Antibody swaps against an AMP-binding enzyme

The target is an AMP-binding enzyme from Providencia vermicola, or possibly one domain of it.

Target sequence: MESLLIDHPSIKDVSVVGIPDYLLGEKIKAYIITFSEEILTLQQIRKYLLDKSVVWHKLPDQIEVVSSFEYTLVGKINKKAIR

Starting antibody Fv, numbered sequentially along each chain: VH: EVKLEESGGGLVQPGGSMKLSCAASGFERKKTFSDWVRQSPEKGLEWVAEIASDSSNFAIHYAESVKGRFTVSRDDSKSSVYLQMNSLRAEDTGIYYCSGYDLPYWGQGTLVTVSA VL: QVVLTQSPGIMSASPGEKVTITCSASSSLLEDYWFQQKPGTSPKLWIYSVDKLASGVPARFRGSGSGTSYSLTISRMEAEDAATYYCQQVLGRLTTFGGGTKLEIK

Folding the sequences together gives this model.
Amino acid sequence: MESLLIDHPSIKDVSVVGIPDYLLGEKIKAYIITFSEEILTLQQIRKYLLDKSVVWHKLPDQIEVVSSFEYTLVGKINKKAIR
Amino acid sequence: EVKLEESGGGLVQPGGSMKLSCAASGFERKKTFSDWVRQSPEKGLEWVAEIASDSSNFAIHYAESVKGRFTVSRDDSKSSVYLQMNSLRAEDTGIYYCSGYDLPYWGQGTLVTVSA
Amino acid sequence: QVVLTQSPGIMSASPGEKVTITCSASSSLLEDYWFQQKPGTSPKLWIYSVDKLASGVPARFRGSGSGTSYSLTISRMEAEDAATYYCQQVLGRLTTFGGGTKLEIK
């Protein structure tokens, strides 16, 4: 999923994580850094992924546009800190 | 800044045809979706059609009420999107807006009147 | 097909009154969006992702809701808030709008 999202014209960087959900056990959330201040919405991202043949249950349920990610000591994005 | 400008509206008889245009400028990033939405006093806002960019393989979707009669297209070299409307009916009367990046950005609209 | 029902269809409010406009969905949504439209102009994105105000929207506006029930609230009505407000669903692949709520100033 992250590899498809990074190809989106508005996305500079992305981190996809699971988040707790009391109904489903886990929801999918994408944290996104954009190239511009233009609005990027969940609907735009889901439609983009659906047109790329991503199956329904793998789509993000939420997005959040952020300015930076927190990284681990090994240089990977710290997904636990984003959650 | 972002600008969308619709054109091509006017008066047409039932059963007639009309082509609308939408010219876009000022976008910092490549558009991913372009939409047509129409508005009438009776029905309010009604989504009509959508065309995606080449990054989404130009996927096209239509509202059921216009499927088979309307055709959306785009020409990225002209930064333009088009709506070909055939077999027009009185219920197609309304202001037609184009939008960019899905629905956050709208043009001023162009009036289509379908009347005998 | 998700059906959005807005309530009320038309309402009036005096300056300073709290206003609440509702949007009810036939299926549970992920988010809703709201558009404001004044006569002679195109709709403007007003609230997105349930509760995020679009640029330039006054802080007196709030969005809220979850599941099948969403609301736009104005804490204190001002004359410039008189407009028609539309909700939009975020769940299906296709876009649908509510029927609109016309808000008038008394």

Every structure and binding verdict here comes from computation rather than measurement.

1. Would you expect heavy Tyr105 to Asn and light Gly92 to Leu to help the binder engage the target? Result: No, they should hinder it greatly. The original residues only graze target Glu38 and Trp56, respectively, and the mutant cannot be placed reliably on the target. Such faint contacts do not explain the loss.

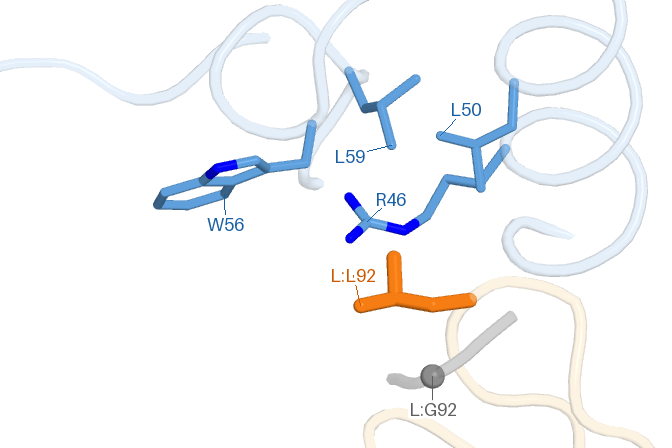
Light Gly92 to Leu near target Arg46, Leu50 and Trp56, with the old side chain gray, the new one orange and target residues blue. Only one of the repeated predictions is pictured each time, with dashes for its possible hydrogen bonds; only those that persist from model to model count as bonds in the text.

2. With heavy Phe33 to Gln, would the modelled binder hold on more firmly? Result: No, less firmly than the start. Phe rests against target Gln44, Lys47 and Tyr48, while Gln only brushes Lys47. Heavy Asp102 also loses its salt bridge to that lysine, and both losses probably contribute.

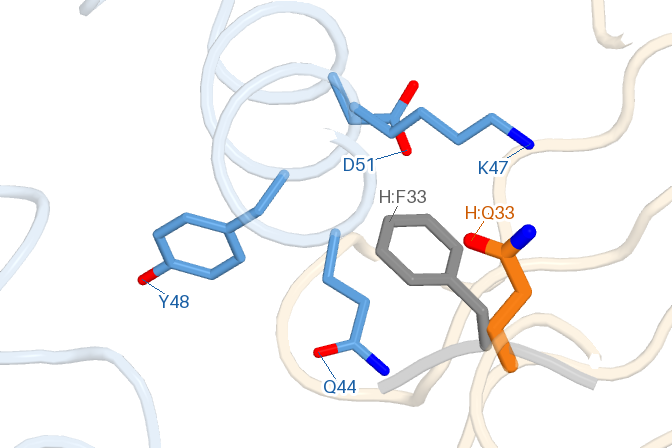
Heavy Phe33 to Gln beside target Gln44, Lys47 and Tyr48.

3. What do heavy Thr32 to Leu, Phe33 to Tyr and Pro104 to Ser, plus light Glu31 to Ile, do to predicted affinity? Result: They reduce it sharply. The old residues meet target His8, Leu42, Gln44, Lys47 and Tyr48. No dependable complex emerges, and no single swap can be blamed.

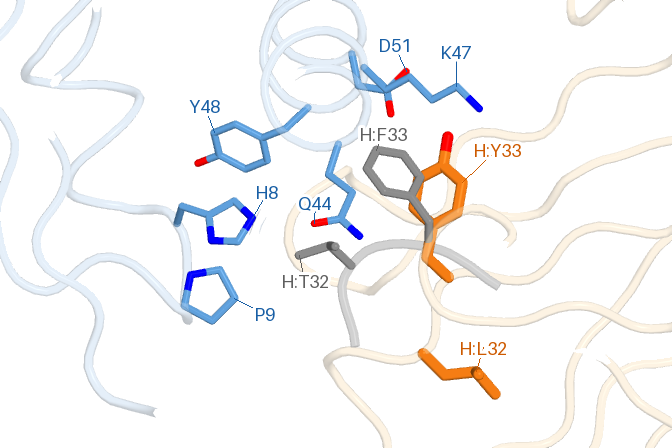
Heavy Phe33 to Tyr and Thr32 to Leu near target His8, Lys47 and Tyr48.

4. After heavy Gly26 to Ala, Phe27 to Tyr and Arg29 to Glu, plus light Arg93 to Asn, is predicted binding more or less avid? Result: Far less avid. Heavy Arg29 originally touches target Ser10, and light Arg93 forms a salt bridge with target Asp51. Both positive charges go, but the mutant's uncertain placement leaves the cause open.

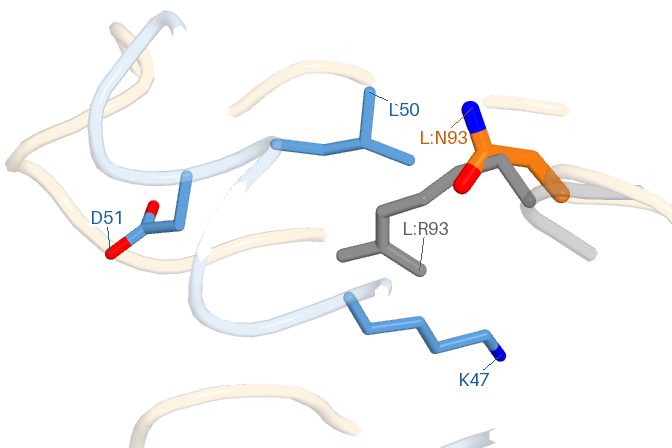
Light Arg93 to Asn beside target Lys47, Leu50 and Asp51.

5. Do heavy Thr32 to Tyr and Ser56 to Val, with light Val90 to Phe and Gly92 to Asn, help or harm predicted binding? Result: They help, and all four carry forward. Heavy Val56 nestles against target Tyr48, Asp51 and Lys52, where Ser hardly reaches. Light Phe90 gives up target Leu42 but spans Gln43, Arg46, Lys47 and Leu50. Light Asn92 leans on target Trp56, while heavy Tyr32 loses touch with target His8. Fuller coverage of the helix plausibly explains the gain, though no swap is isolated.

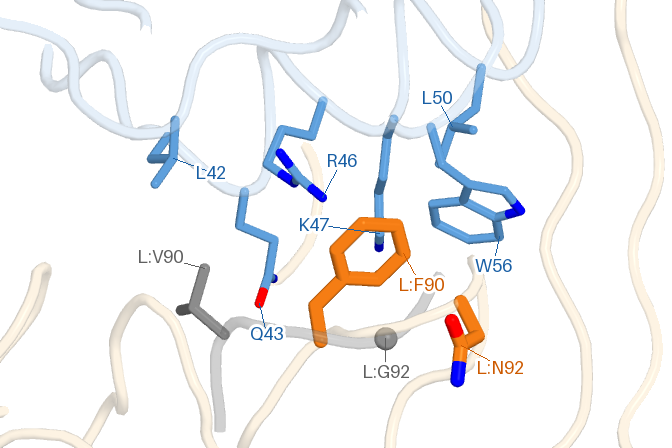
Light Val90 to Phe and Gly92 to Asn near target Gln43, Arg46, Leu50 and Trp56.

6. Should heavy Val56 to Trp and light Phe90 to Glu help engagement? Result: No, predicted binding falls far below the best design so far. Both old residues lie against the target helix, and the mutant has no trustworthy placement. Trp may be too bulky, and Glu may put a charge where a nonpolar surface fits.

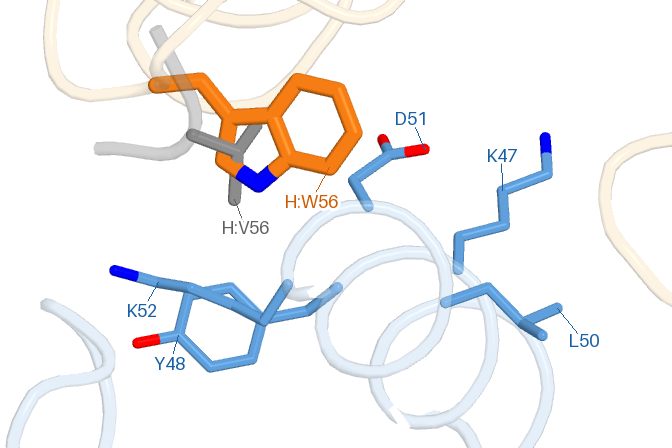
Heavy Val56 to Trp, overlaid on the earlier design's pose, near target Tyr48, Asp51 and Lys52.

7. Would heavy Phe33 to Asn give a firmer predicted hold? Result: No, about as firm as before, so Phe stays. In this design Phe only skims target Lys47, as does Asn. Unlike in mutant 2, there seems to be little packing to lose.

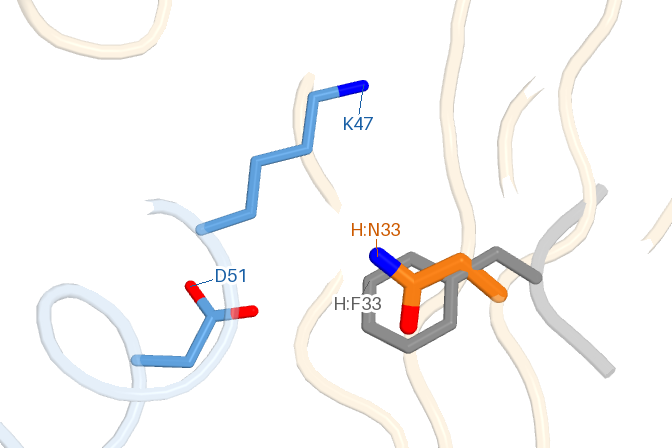
Heavy Phe33 to Asn beside target Lys47 and Asp51.

8. What do heavy Lys31 to Asn and light Arg93 to Gly do to computed affinity? Result: They reduce it. Lys31 forms a salt bridge with target Glu38, and Arg93 with target Asp51. Their replacements lose both bridges and most nearby packing, though each swap's share is unknown.

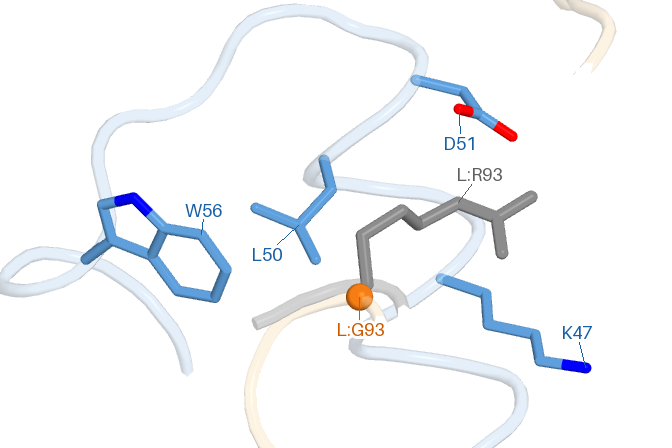
Light Arg93 to Gly near target Leu50, Asp51 and Trp56.

9. After heavy Ser55 to Arg and light Arg93 to Ile, is modelled binding more or less avid? Result: Much less avid. Neither newcomer keeps a steady contact. The backbone hydrogen bond from Ser55 to target Lys52 disappears along with the salt bridge to target Asp51, a combination that likely loosens this end of the interface.

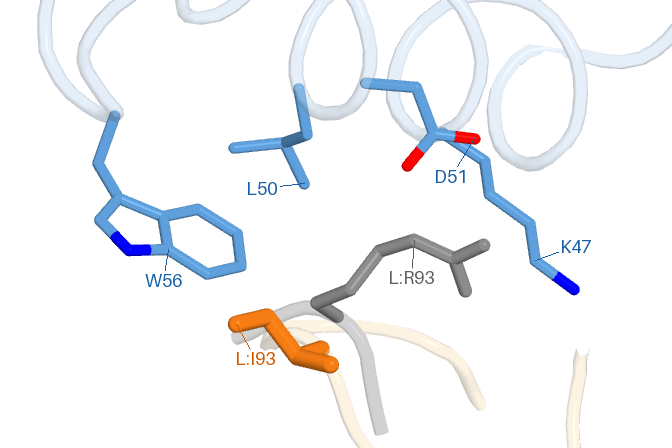
Light Arg93 to Ile near target Lys47, Leu50 and Asp51.

10. Does heavy Ala52 to Phe help or harm predicted binding? Result: It harms. Ala scarcely meets target Asp51, whereas Phe reaches target Tyr48. However, heavy Val56 loses its packing with target Lys52, and light Arg93 with target Lys47, suggesting that the ring disturbs the surrounding fit.

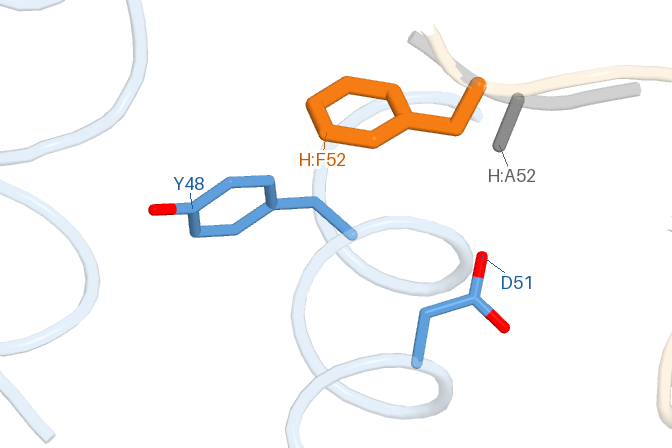
Heavy Ala52 to Phe beside target Tyr48 and Asp51.

11. Would you expect heavy Val56 to Ile and light Leu30 to Ser to help engagement? Result: No, they should hinder it. Ile keeps Val's contacts, but Ser only grazes target Leu42, Arg46 and Asp61, which Leu covers. That lost packing is the likelier cause, though untested alone.

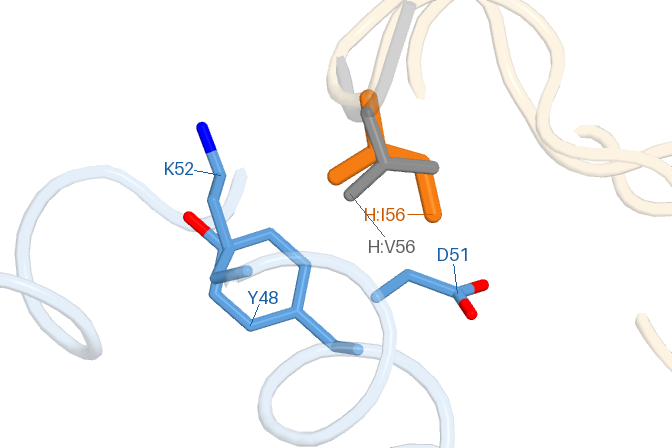
Heavy Val56 to Ile beside target Tyr48, Asp51 and Lys52.

12. With light Asn92 to Asp, would the modelled binder hold on more firmly? Result: No, about as firmly, and Asn stays. Contact with target Trp56 fades, but neither that nor the new charge seems to matter much.

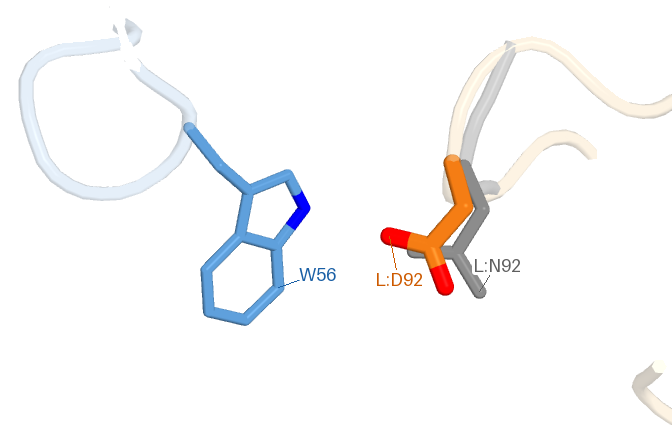
Light Asn92 to Asp beside target Trp56.

13. What do heavy Phe33 to Tyr, Ala52 to Leu and Ser55 to Thr, plus light Tyr33 to Trp, do to predicted affinity? Result: They reduce it. Light Trp33 still rests on target Thr41 and Gln43 but lacks Tyr's hydrogen bond to the Gln43 backbone, one possible cause. Heavy Thr55 preserves Ser's contacts, while heavy Tyr33 and Leu52 only brush the target.

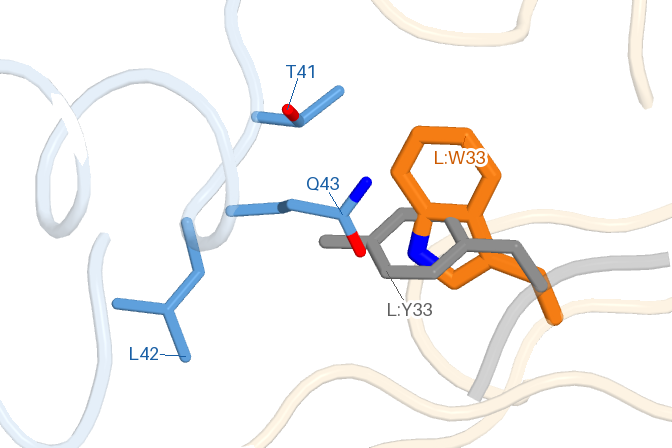
Light Tyr33 to Trp beside target Thr41, Leu42 and Gln43.

14. After heavy Val56 to Lys, with light Tyr48 to Ser, Phe90 to Asp and Arg93 to Asn, is computed binding more or less avid? Result: Far less avid, with no reliable complex to inspect. Charges replace two nonpolar residues on the target helix, and the ring against target Ile39 goes, as does the partner of target Asp51. Any of these could contribute.

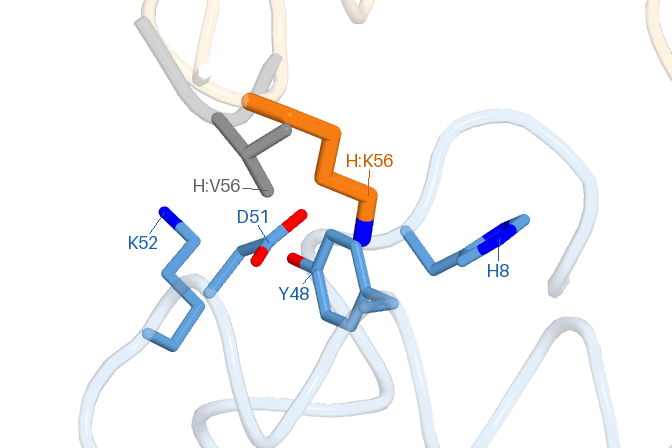
Heavy Val56 to Lys, overlaid on the earlier design's pose, near target Tyr48, Asp51 and Lys52.

15. Do light Tyr33 to Lys and light Tyr48 to Phe help or harm predicted binding? Result: They harm. Phe48 keeps the contact with target Ile39. Lys33 hydrogen bonds to target Gln43 but loses Tyr's packing there and its bond to the backbone. As in mutant 13, that backbone bond may matter.

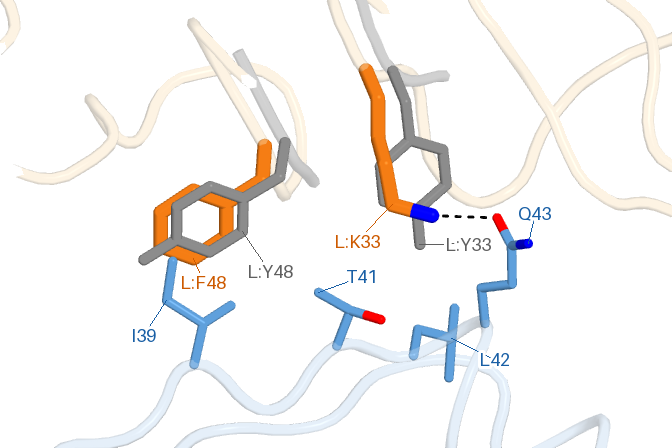
Light Tyr33 to Lys and Tyr48 to Phe near target Ile39, Thr41 and Gln43.

16. Should heavy Phe33 to Tyr alone help engagement? Result: Yes, it is predicted to help, giving a new best design so far. Where Phe only skims target Lys47, Tyr lies against Lys47 and Asp51, hydrogen bonding to the former's backbone and to the latter. The added hydroxyl probably anchors the ring, a benefit not apparent amid the other swaps of mutants 3 and 13.

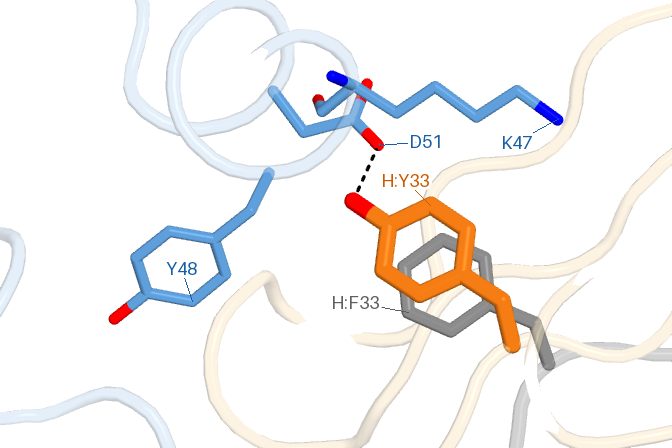
Heavy Phe33 to Tyr beside target Lys47, Tyr48 and Asp51.

17. Would heavy Pro104 to Gln and light Arg93 to Ser give a firmer predicted hold? Result: Yes, firmer, and both are kept. Pro hardly reaches target Gln44, whereas Gln rests on target Ile39 and hydrogen bonds to its backbone. Ser93 gives up the salt bridge to target Asp51, but light Asn92 and the light Leu91 backbone gain hydrogen bonds to target Arg46. These gains seem to outweigh the losses, though neither swap is tested alone.

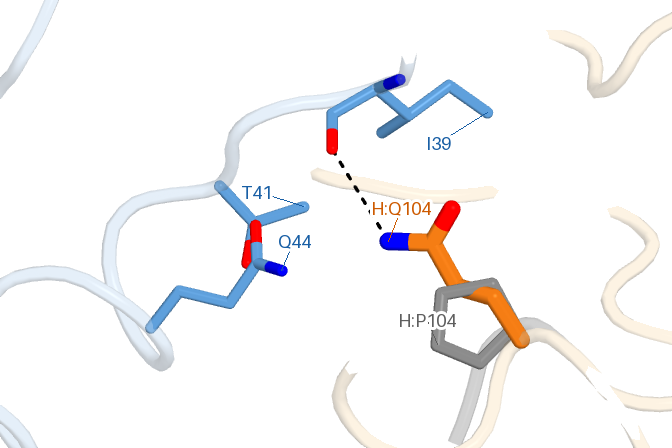
Heavy Pro104 to Gln beside target Ile39, Thr41 and Gln44.

Mutant 17 is the best design overall, with a confidently modelled interface and far better predicted binding than the start. It carries heavy Tyr32, Tyr33, Val56 and Gln104, with light Phe90, Asn92 and Ser93.

Final sequence: VH: EVKLEESGGGLVQPGGSMKLSCAASGFERKKYYSDWVRQSPEKGLEWVAEIASDSVNFAIHYAESVKGRFTVSRDDSKSSVYLQMNSLRAEDTGIYYCSGYDLQYWGQGTLVTVSA VL: QVVLTQSPGIMSASPGEKVTITCSASSSLLEDYWFQQKPGTSPKLWIYSVDKLASGVPARFRGSGSGTSYSLTISRMEAEDAATYYCQQFLNSLTTFGGGTKLEIK

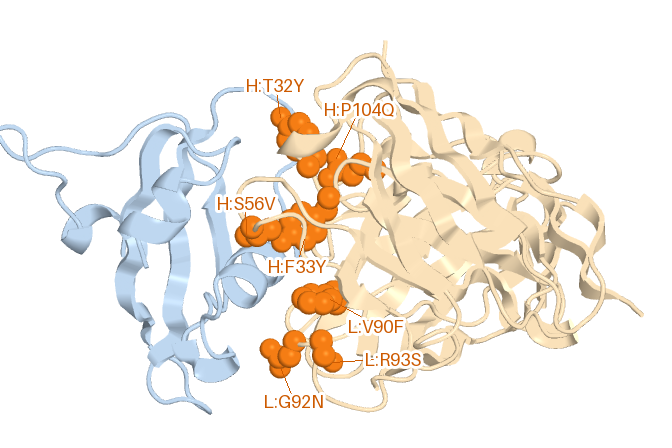
The final complex, with the target pale blue, the binder pale orange and side chains that differ from the start as orange spheres.

The predictions favor a binder that covers the target helix from Leu42 to Lys52 with well-sized nonpolar side chains: light Leu30, light Phe90 and a compact heavy Val56. They also favor hydrogen bonds to the target backbone, from heavy Tyr33 to Lys47, light Tyr33 to Gln43 and probably heavy Gln104 to Ile39. Acidic heavy Glu50 and Asp102 pair with target Lys47, and light Gln88 bonds to target Gln43, although no swap tests these three.

The predictions disfavor a bulky ring at heavy position 52. Less certainly, since the swaps come in groups, they disfavor charges at heavy 56 or light 90, shrinking light Leu30 and replacing light Tyr33. Light Arg93 appears dispensable when other contacts compensate.